# Carbonic Anhydrase and a Three-Helix Minibinder: A Worked Example

The target is carbonic anhydrase.

Target sequence: MPKIFIDATVVRSCAGRITPQLENLMFLDHVLQISDVMIMHHTDCSAEIWKNDDVRRDLNQRAPEHNEKIEQLKLPGFDDLLQSVREDVQIVRDSPFIRKELADRTRGFVYDIKSGVVTPVE

Starting binder sequence: MSDEEIEELLEQLRRIFQQILDWFEKEDSKENKEIAKKFKRFFEEILDEDEEEAIEMMEDLLSGSMIILFKGGS

A model of the two together, with the target as the first chain:
């Protein structure tokens, strides 16, 4: 259970991806009546750090009989920072289980660790 | 962690926080004003934790991409 402050809580996810947290969002929306979602990805979450192909290769070595399942895994790595945020916002908007009002108030930002600049993502 | 390192971490967090806050405050909407108040109070609560806990939370916020869920009704 994430720490819950008066106005907000932070949900941690590998690379900040929303997919593995989508059910938690549904649950927390029921409990806390969530009003807004903010998703932020930063430059050190790039595919160079989170290499999906390396993970799939390792899994295929350990469990080669499950190759098709391994290829279908939704792993968190990405190679385009802006697109990764757009994808995550769209995942919330496409879910039939996320209230439209909440999906409409879901926003993305990118943070450039080298420059220190935070930029909203459309 | 030294006092200098803690100060640098807090300054980095404050810069991120202020940019997001400025962005919400640029749009003249009730929704953005509500979010700005919640975001500001959230940051203040992190600062009110004991030093060790606040540092861990700040490091988590800076080192990871994050998803923040804002509670309704306030």
């Amino acid at each position: 259970m994430p720490k819950i402050f008066i106005d907000a809580t932070v949900v941690r996810s590998c690379a900040g991806r929303i997919t593995p947290q989508l059910e938690n969002l549904m649950f927390l929306d029921h409990v806390l009546q969530i009003s807004d979602v903010m998703i932020m990805h930063h430059t050190d979450c790039s595919a160079e750090i989170w290499k999906n192909d390396d993970v799939r290769r390792d899994l295929n070595q350990r469990a080669p009989e499950h190759n098709e399942k391994i290829e279908q895994l939704k792993l968190p790595g990405f190679d385009d920072l802006l697109q990764s945020v757009r994808e995550d916002v769209q995942i919330v908007r496409d879910s039939p289980f996320i209230r439209k009002e909440l999906a409409d108030r879901t926003r993305g930002f990118v943070y450039d660790i080298k420059s220190g600049v935070v930029t909203p993502v459309e | 962690m030294s006092d200098e390192e803690i100060e640098e971490l807090l300054e980095q967090l404050r810069r991120i926080f202020q940019q997001i806050l400025d962005w919400f405050e640029k749009e003249d909407s009730k929704e953005n004003k509500e979010i700005a108040k919640k975001f500001k109070r959230f940051f203040e609560e992190i600062l009110d934790e004991d030093e060790e806990e606040a540092i861990e939370m700040m490091e988590d916020l800076l080192s990871g991409s994050m998803i923040i869920l804002f509670k309704g009704g306030s």

The structures and effects described here were computed, not measured; they are plausible predictions that no experiment has confirmed.

## Helix 2, helix 3 and the binder's strand

The first design carried I35L + F70M. In the starting binder, the first reference, I35 on helix 2 lay against the target's D36. F70, on the binder's only strand, touched the target's A8, D36 and M38 and shared backbone hydrogen bonds with S35 and D36. In this mutant, target binding was predicted to be enhanced, and it became the reference. L35 still met D36, while M70 kept all of F70's contacts and added D7. Methionine's flexible side chain may suit this mixed surface, but the two mutations were not separated.

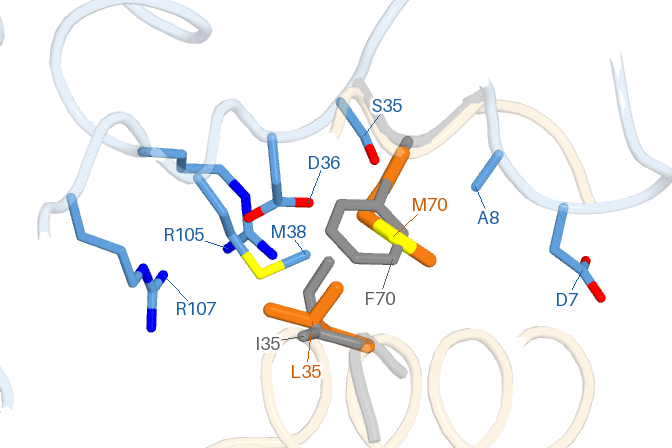
I35L and F70M near the target's D7, A8, S35, D36, M38, R105 and R107, with old side chains in gray, new ones in orange and target residues in blue. In every panel, a dashed line is a polar contact in that particular model; the discussion ignores those that don't recur across predictions.

The next design was E45V + L61V. E45 on helix 2 packed against the target's F5, and L61 on helix 3 made a backbone hydrogen bond to H42. With these mutations, the binder likely ranked alongside the reference, which stayed in place. V45 lost its steady contact, while V61 kept the bond to H42 and reached M40 and Y111. The gain at 61 may have offset the loss at 45.

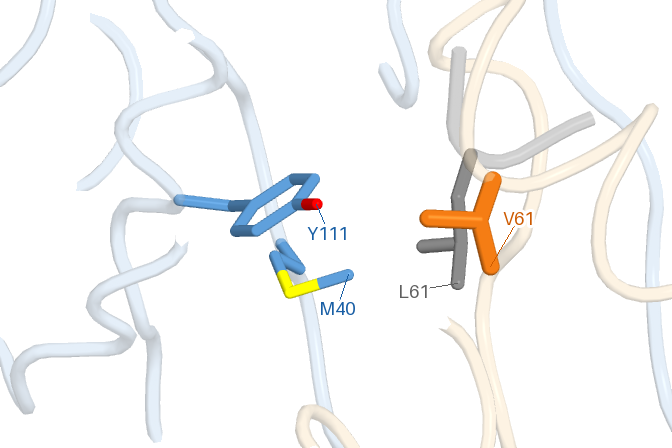
L61V beside the target's M40 and Y111.

## Hydrogen bonds on helix 1 and the strand's pairing

Q19E + L69I came next. The side chain of Q19, on helix 1, hydrogen-bonded to the backbone of the target's G116 and V118. L69, on the strand, paired with T9 through the backbone and filled a greasy pocket of V11, L25, L28, I34 and V37. Introducing the pair was predicted to weaken binding severely, so the reference was kept. E19 retained only packing on V118, and I69 no longer touched L28 or V37. Glutamate's negative charge and isoleucine's different shape are both plausible causes, and the pair cannot be split.

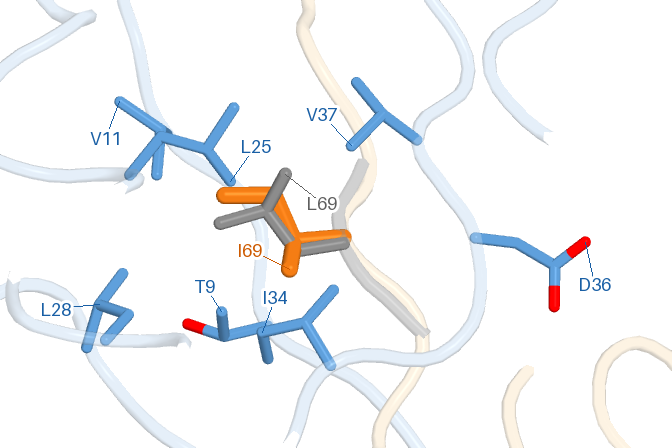
L69I among the target's T9, V11, L25, L28, I34, D36 and V37.

Three aromatics followed: S65F + I67Y + G72F. S65, in the loop before the strand, only grazed the target's V11, R12, S13 and G16. I67 paired with V11 through the backbone and packed on V11, G16 and I18. G72, in the loop after the strand, paired with Q33. In this mutant, target binding was predicted to be diminished, and the reference stood. Y67 turned to V10 and R12 and lost its backbone bond, F72 paired with D7 instead of Q33, and neighboring I68 exchanged its M38 pairing for V11. The added bulk probably disturbed the strand's pairing.

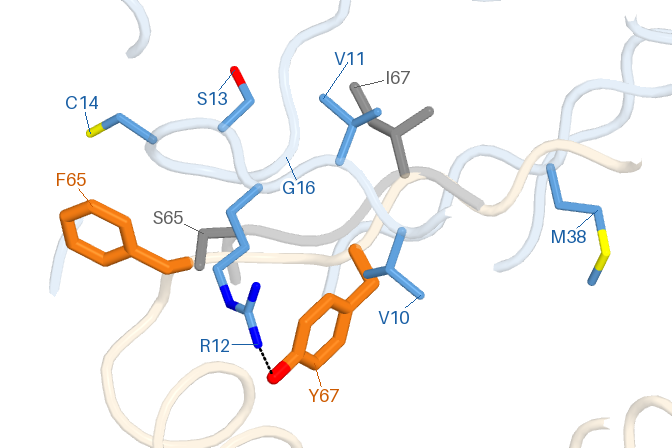
S65F and I67Y near the target's V10, V11, R12, S13, C14, G16 and M38.

## The charged edge of helix 2

The next design combined R41Y + M58K + L62Q. R41 on helix 2 formed a salt bridge with the target's D7. On helix 3, M58 lightly touched Y111 and L62 made a backbone hydrogen bond to H42. With these mutations, the binder likely ranked below the reference, which was retained. K58 and Q62 kept the old contacts, but Y41 only grazed D7. Losing the positive partner of an acidic target residue is a likely contributor, though not an isolated one.

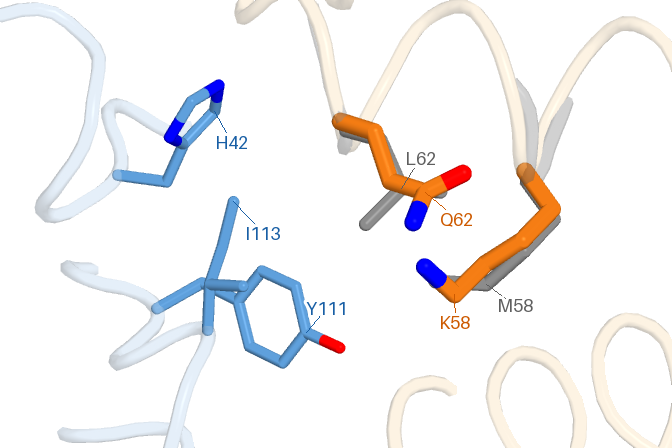
M58K and L62Q near the target's H42, Y111 and I113.

E27M + L35Y + D50M was then tried. E27, in a loop, lay loosely near the target's R107; L35 packed on D36; and D50, in another loop, formed a salt bridge with K3. Introducing all three was predicted to weaken binding, and the reference did not change. M27 had no steady contact, Y35 still met D36, and M50 packed on F5. Removing two acids that faced basic target residues may have cost something, although the binder's E56 took up a salt bridge with K3.

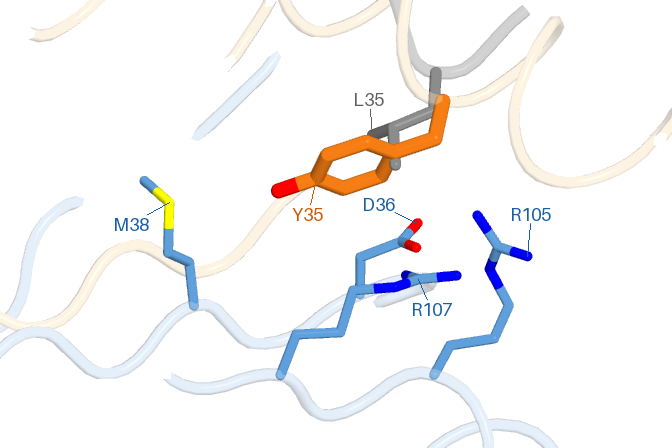
L35Y near the target's D36, M38, R105 and R107.

The following design held F42L + I68F. F42 on helix 2 packed on the target's F5 and A8, while I68 on the strand paired with M38 through the backbone and packed on it. In this mutant, target binding was predicted to be diminished, leaving the reference as it was. L42 touched the same residues, and F68 kept its pairing and added V10. These contacts alone do not explain the result, though nearby K38 lost its hydrogen bond to S35 and M70 its contact with D7.

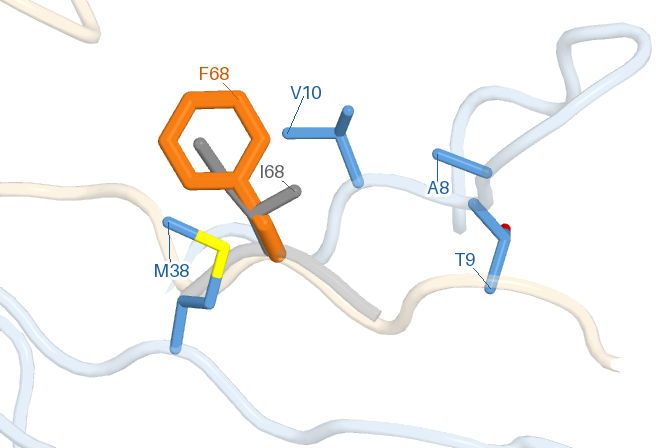
I68F beside the target's A8, T9, V10 and M38.

Next came K38R + E53R + G64Y. K38 on helix 2 packed on the target's D7 and hydrogen-bonded to S35. E53 on helix 3 formed a salt bridge with K3 and packed on F5. G64, at the end of that helix, made backbone hydrogen bonds to A15, G16 and H42. With these mutations, the binder likely ranked alongside the reference, which was not replaced. R38 kept both contacts, R53 kept only F5, and Y64 packed on R12, S13 and C14 while losing H42. Tyrosine's larger surface may have made up for the lost salt bridge.

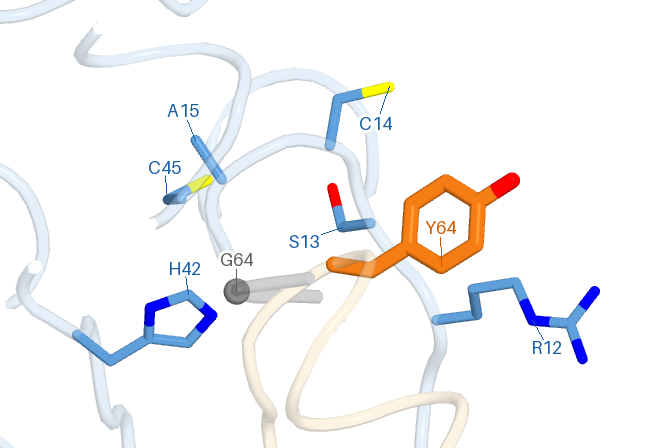
G64Y near the target's R12, S13, C14, A15, H42 and C45.

## Helix 1 and the turn into the strand

The next design was I16R + M70N. I16 on helix 1 packed on the target's M40, Y111 and V118. M70 touched D7, A8, D36 and M38 and kept its backbone bonds to S35 and D36. Introducing the pair was predicted to weaken binding severely, so the reference remained. The model could not place either new residue reliably, which leaves no contacts to interpret. A positive charge on a largely greasy patch is a likely problem, but the smaller, polar N70 may share the blame.

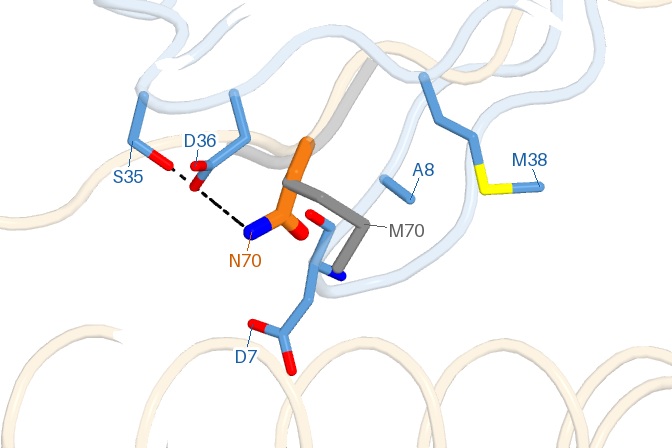
M70N near the target's D7, A8, S35, D36 and M38.

L62F + S63T altered the end of helix 3. L62 made a backbone hydrogen bond to the target's H42, and S63 lightly touched H42, C45 and W50. In this mutant, target binding was predicted to be preserved, and the reference carried on. F62 gave up the hydrogen bond but packed on I113, a plausible exchange of one modest contact for another. T63 still only grazed the target.

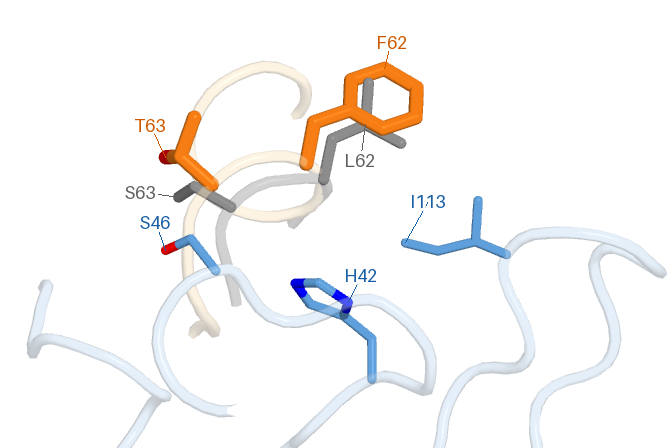
L62F and S63T near the target's H42, S46 and I113.

I16V + S65G followed. I16 still packed on the target's M40, Y111 and V118, and S65 lay loosely against V11, R12, S13 and G16. With these mutations, the binder likely ranked above the reference and took its place. V16 kept all three contacts, while G65 now lay near A15, G16, M40, H41 and H42. Glycine's small size may have eased the turn, but the two changes were made together.

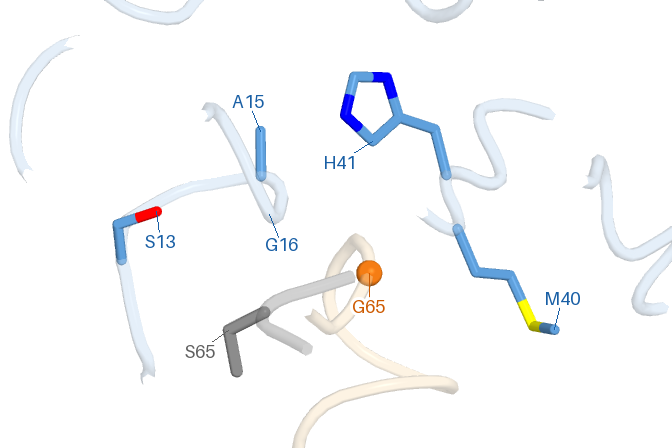
S65G near the target's S13, A15, G16, M40 and H41.

## The strand against the target's greasy pocket

The next design combined E45R + G65S + L69E. E45 packed on the target's F5, G65 grazed the loop around A15 and G16, and L69 filled the pocket of V11, L25, L28, I34 and V37. Introducing all three was predicted to weaken binding severely, and the reference held. R45 formed a salt bridge with D7, but R41 lost its own. S65 packed on H41, and E69 kept its backbone pairing with T9 while losing L28 and V37. A negative charge among greasy side chains is the likeliest cause, though unproven.

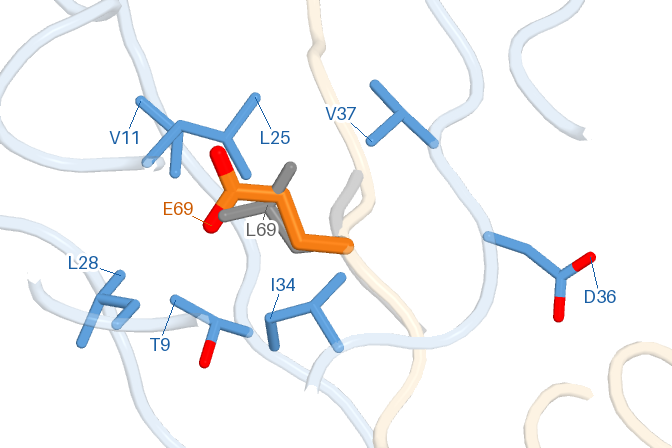
L69E among the target's T9, V11, L25, L28, I34, D36 and V37.

E45L + E53W + I67H was the next set. E45 packed on the target's F5, E53 packed on F5 and formed a salt bridge with R12, and I67 paired with V11 and packed on V11, G16 and I18. In this mutant, target binding was predicted to be strongly diminished, so the reference persisted. L45 only grazed F5, and W53 spread over K3, F5 and R12. H67 kept its pairing but exchanged packing on V11 and G16 for Q21 and I39. Polar histidine probably suits this greasy site less well than isoleucine.

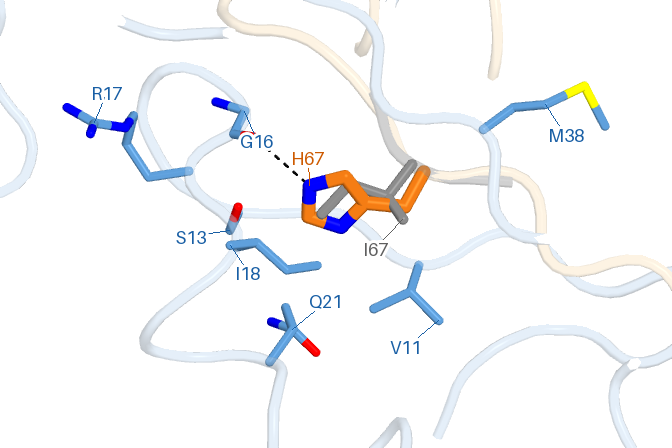
I67H near the target's V11, S13, G16, R17, I18, Q21 and M38.

## Helix 1 and the strand's two ends

I20L + G64N + G72K came next. I20 on helix 1 packed on the target's M40 and F109, G64 made backbone hydrogen bonds to H42, and G72 paired with Q33. With these mutations, the binder likely ranked above the reference and became the new one. L20 added V118. N64 packed on C14 and paired with G16 in place of H42. K72 kept its pairing and packed on Q33 and S35, despite lying near the like-charged R99. The extra contacts may have helped, but no single mutation can be credited.

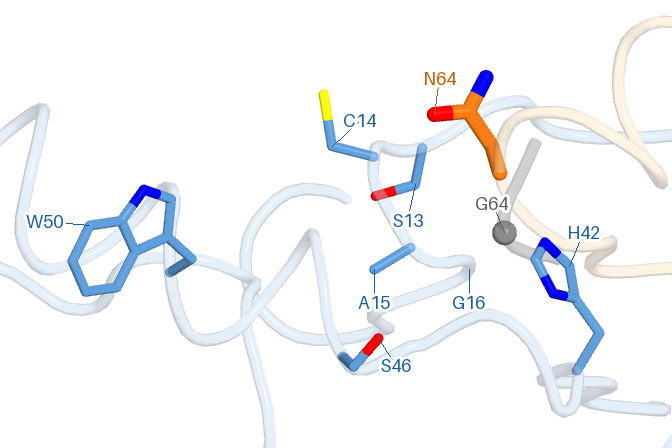
G64N near the target's S13, C14, A15, G16, H42, S46 and W50.

The following design was W23Y + K38Q + L62K. W23 on helix 1 packed on the target's F109 and P120, and its side chain hydrogen-bonded to the backbone of V118. K38 met D7 and S35, while L62 touched I113 and made a backbone hydrogen bond to H42. Introducing the trio was predicted to leave binding about the same, and the reference was unchanged. Y23 kept the packing but lost the hydrogen bond, Q38 hydrogen-bonded to D7 but not S35, and K62 kept only H42. Tyrosine is still aromatic, which may explain why the packing survived.

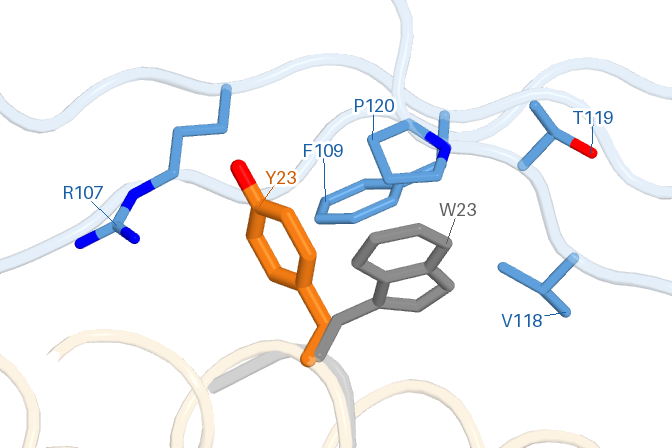
W23Y near the target's R107, F109, V118, T119 and P120.

E45A + I67V trimmed two side chains. E45 packed on the target's F5; I67 paired with V11 and packed on V11, G16 and I18. In this mutant, target binding was predicted to be diminished, and the reference was kept. A45 had no steady contact, and V67 lost G16. Both new side chains are smaller, so lost packing is a reasonable inference.

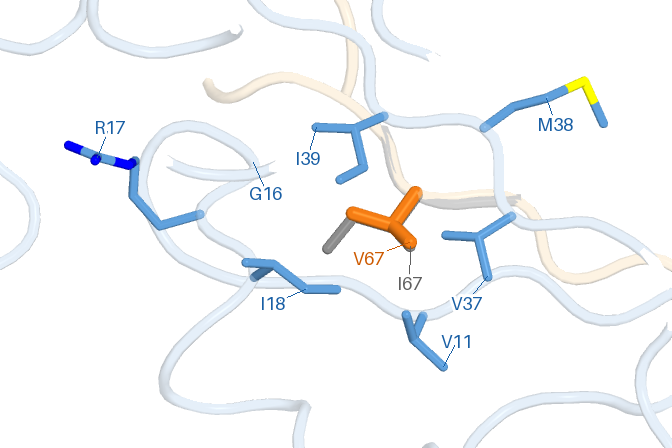
I67V near the target's V11, G16, R17, I18, V37, M38 and I39.

L20M + E56D was tried next. L20 packed on the target's M40, F109 and V118, and E56 on helix 3 grazed R12. With these mutations, the binder likely ranked alongside the reference, which stayed. M20 exchanged V118 for M38, and D56 still grazed R12. Both changes preserved the character of the side chain, greasy in one case and acidic in the other.

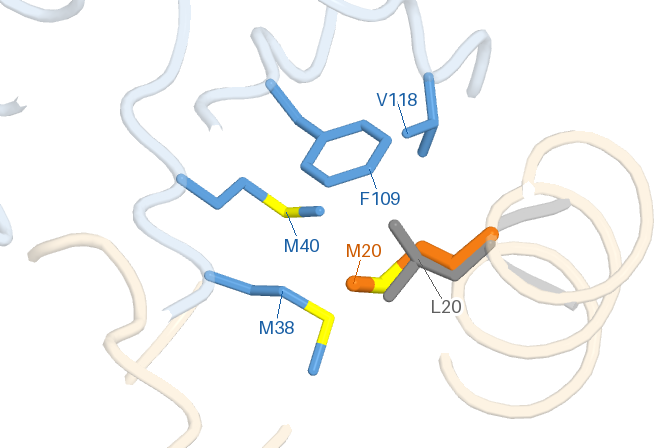
L20M near the target's M38, M40, F109 and V118.

The next design held M57E + K72R. M57 on helix 3 packed on the target's V10; K72 paired with Q33 and packed on Q33 and S35. Introducing the pair was predicted to weaken binding severely, and the reference was not replaced. E57 gained a salt bridge with R12 but left V10. R72 hydrogen-bonded to Q33 yet lost S35 and still lay near R99. Putting a charge where a greasy side chain had packed is a likely cause, though K72R cannot be excluded.

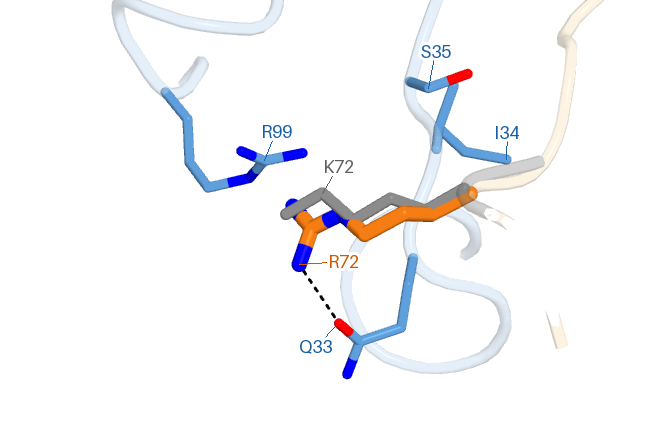
K72R near the target's Q33, I34, S35 and R99.

## The final complex

The best design overall was the one that introduced I20L + G64N + G72K, which also carried I35L, F70M, I16V and S65G. It was predicted to bind far better than the starting binder.

Final binder sequence: MSDEEIEELLEQLRRVFQQLLDWFEKEDSKENKELAKKFKRFFEEILDEDEEEAIEMMEDLLSNGMIILMKKGS

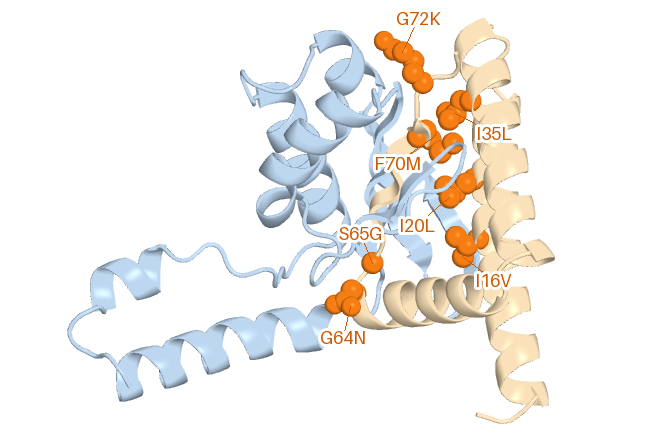
The whole final complex, with the target in pale blue, the binder in pale orange and the side chains that differ from the start as orange spheres.

## What this target wants from a binder

The predictions favor a strand that pairs with the target's backbone and presents greasy side chains. Position 69 appears to want leucine: isoleucine and glutamate both appeared in strongly weakened designs. Position 67 favors isoleucine, since tyrosine, histidine and valine all came with losses. Methionine looks suitable at 70, and asparagine doubtful. All these substitutions had companions, so the lessons are probable rather than settled.

On helix 1, the predictions favor a greasy residue at 16, where isoleucine and valine both served, and at 20, which accepted isoleucine, leucine and methionine. Glutamine at 19 and a large aromatic at 23 also look worth keeping. On helix 2, R41 suits the target's acidic D7, while position 38 tolerated lysine, arginine and glutamine. On helix 3, methionine at 57 seems safer than glutamate.

The strand's ends call for more care. Glycine at 65 and lysine at 72 belonged to improved designs, whereas phenylalanine at either came with a loss. Position 64 accepted glycine, tyrosine and asparagine. Above all, the predictions advise against placing charge in the greasy contacts, even when it finds a new partner nearby.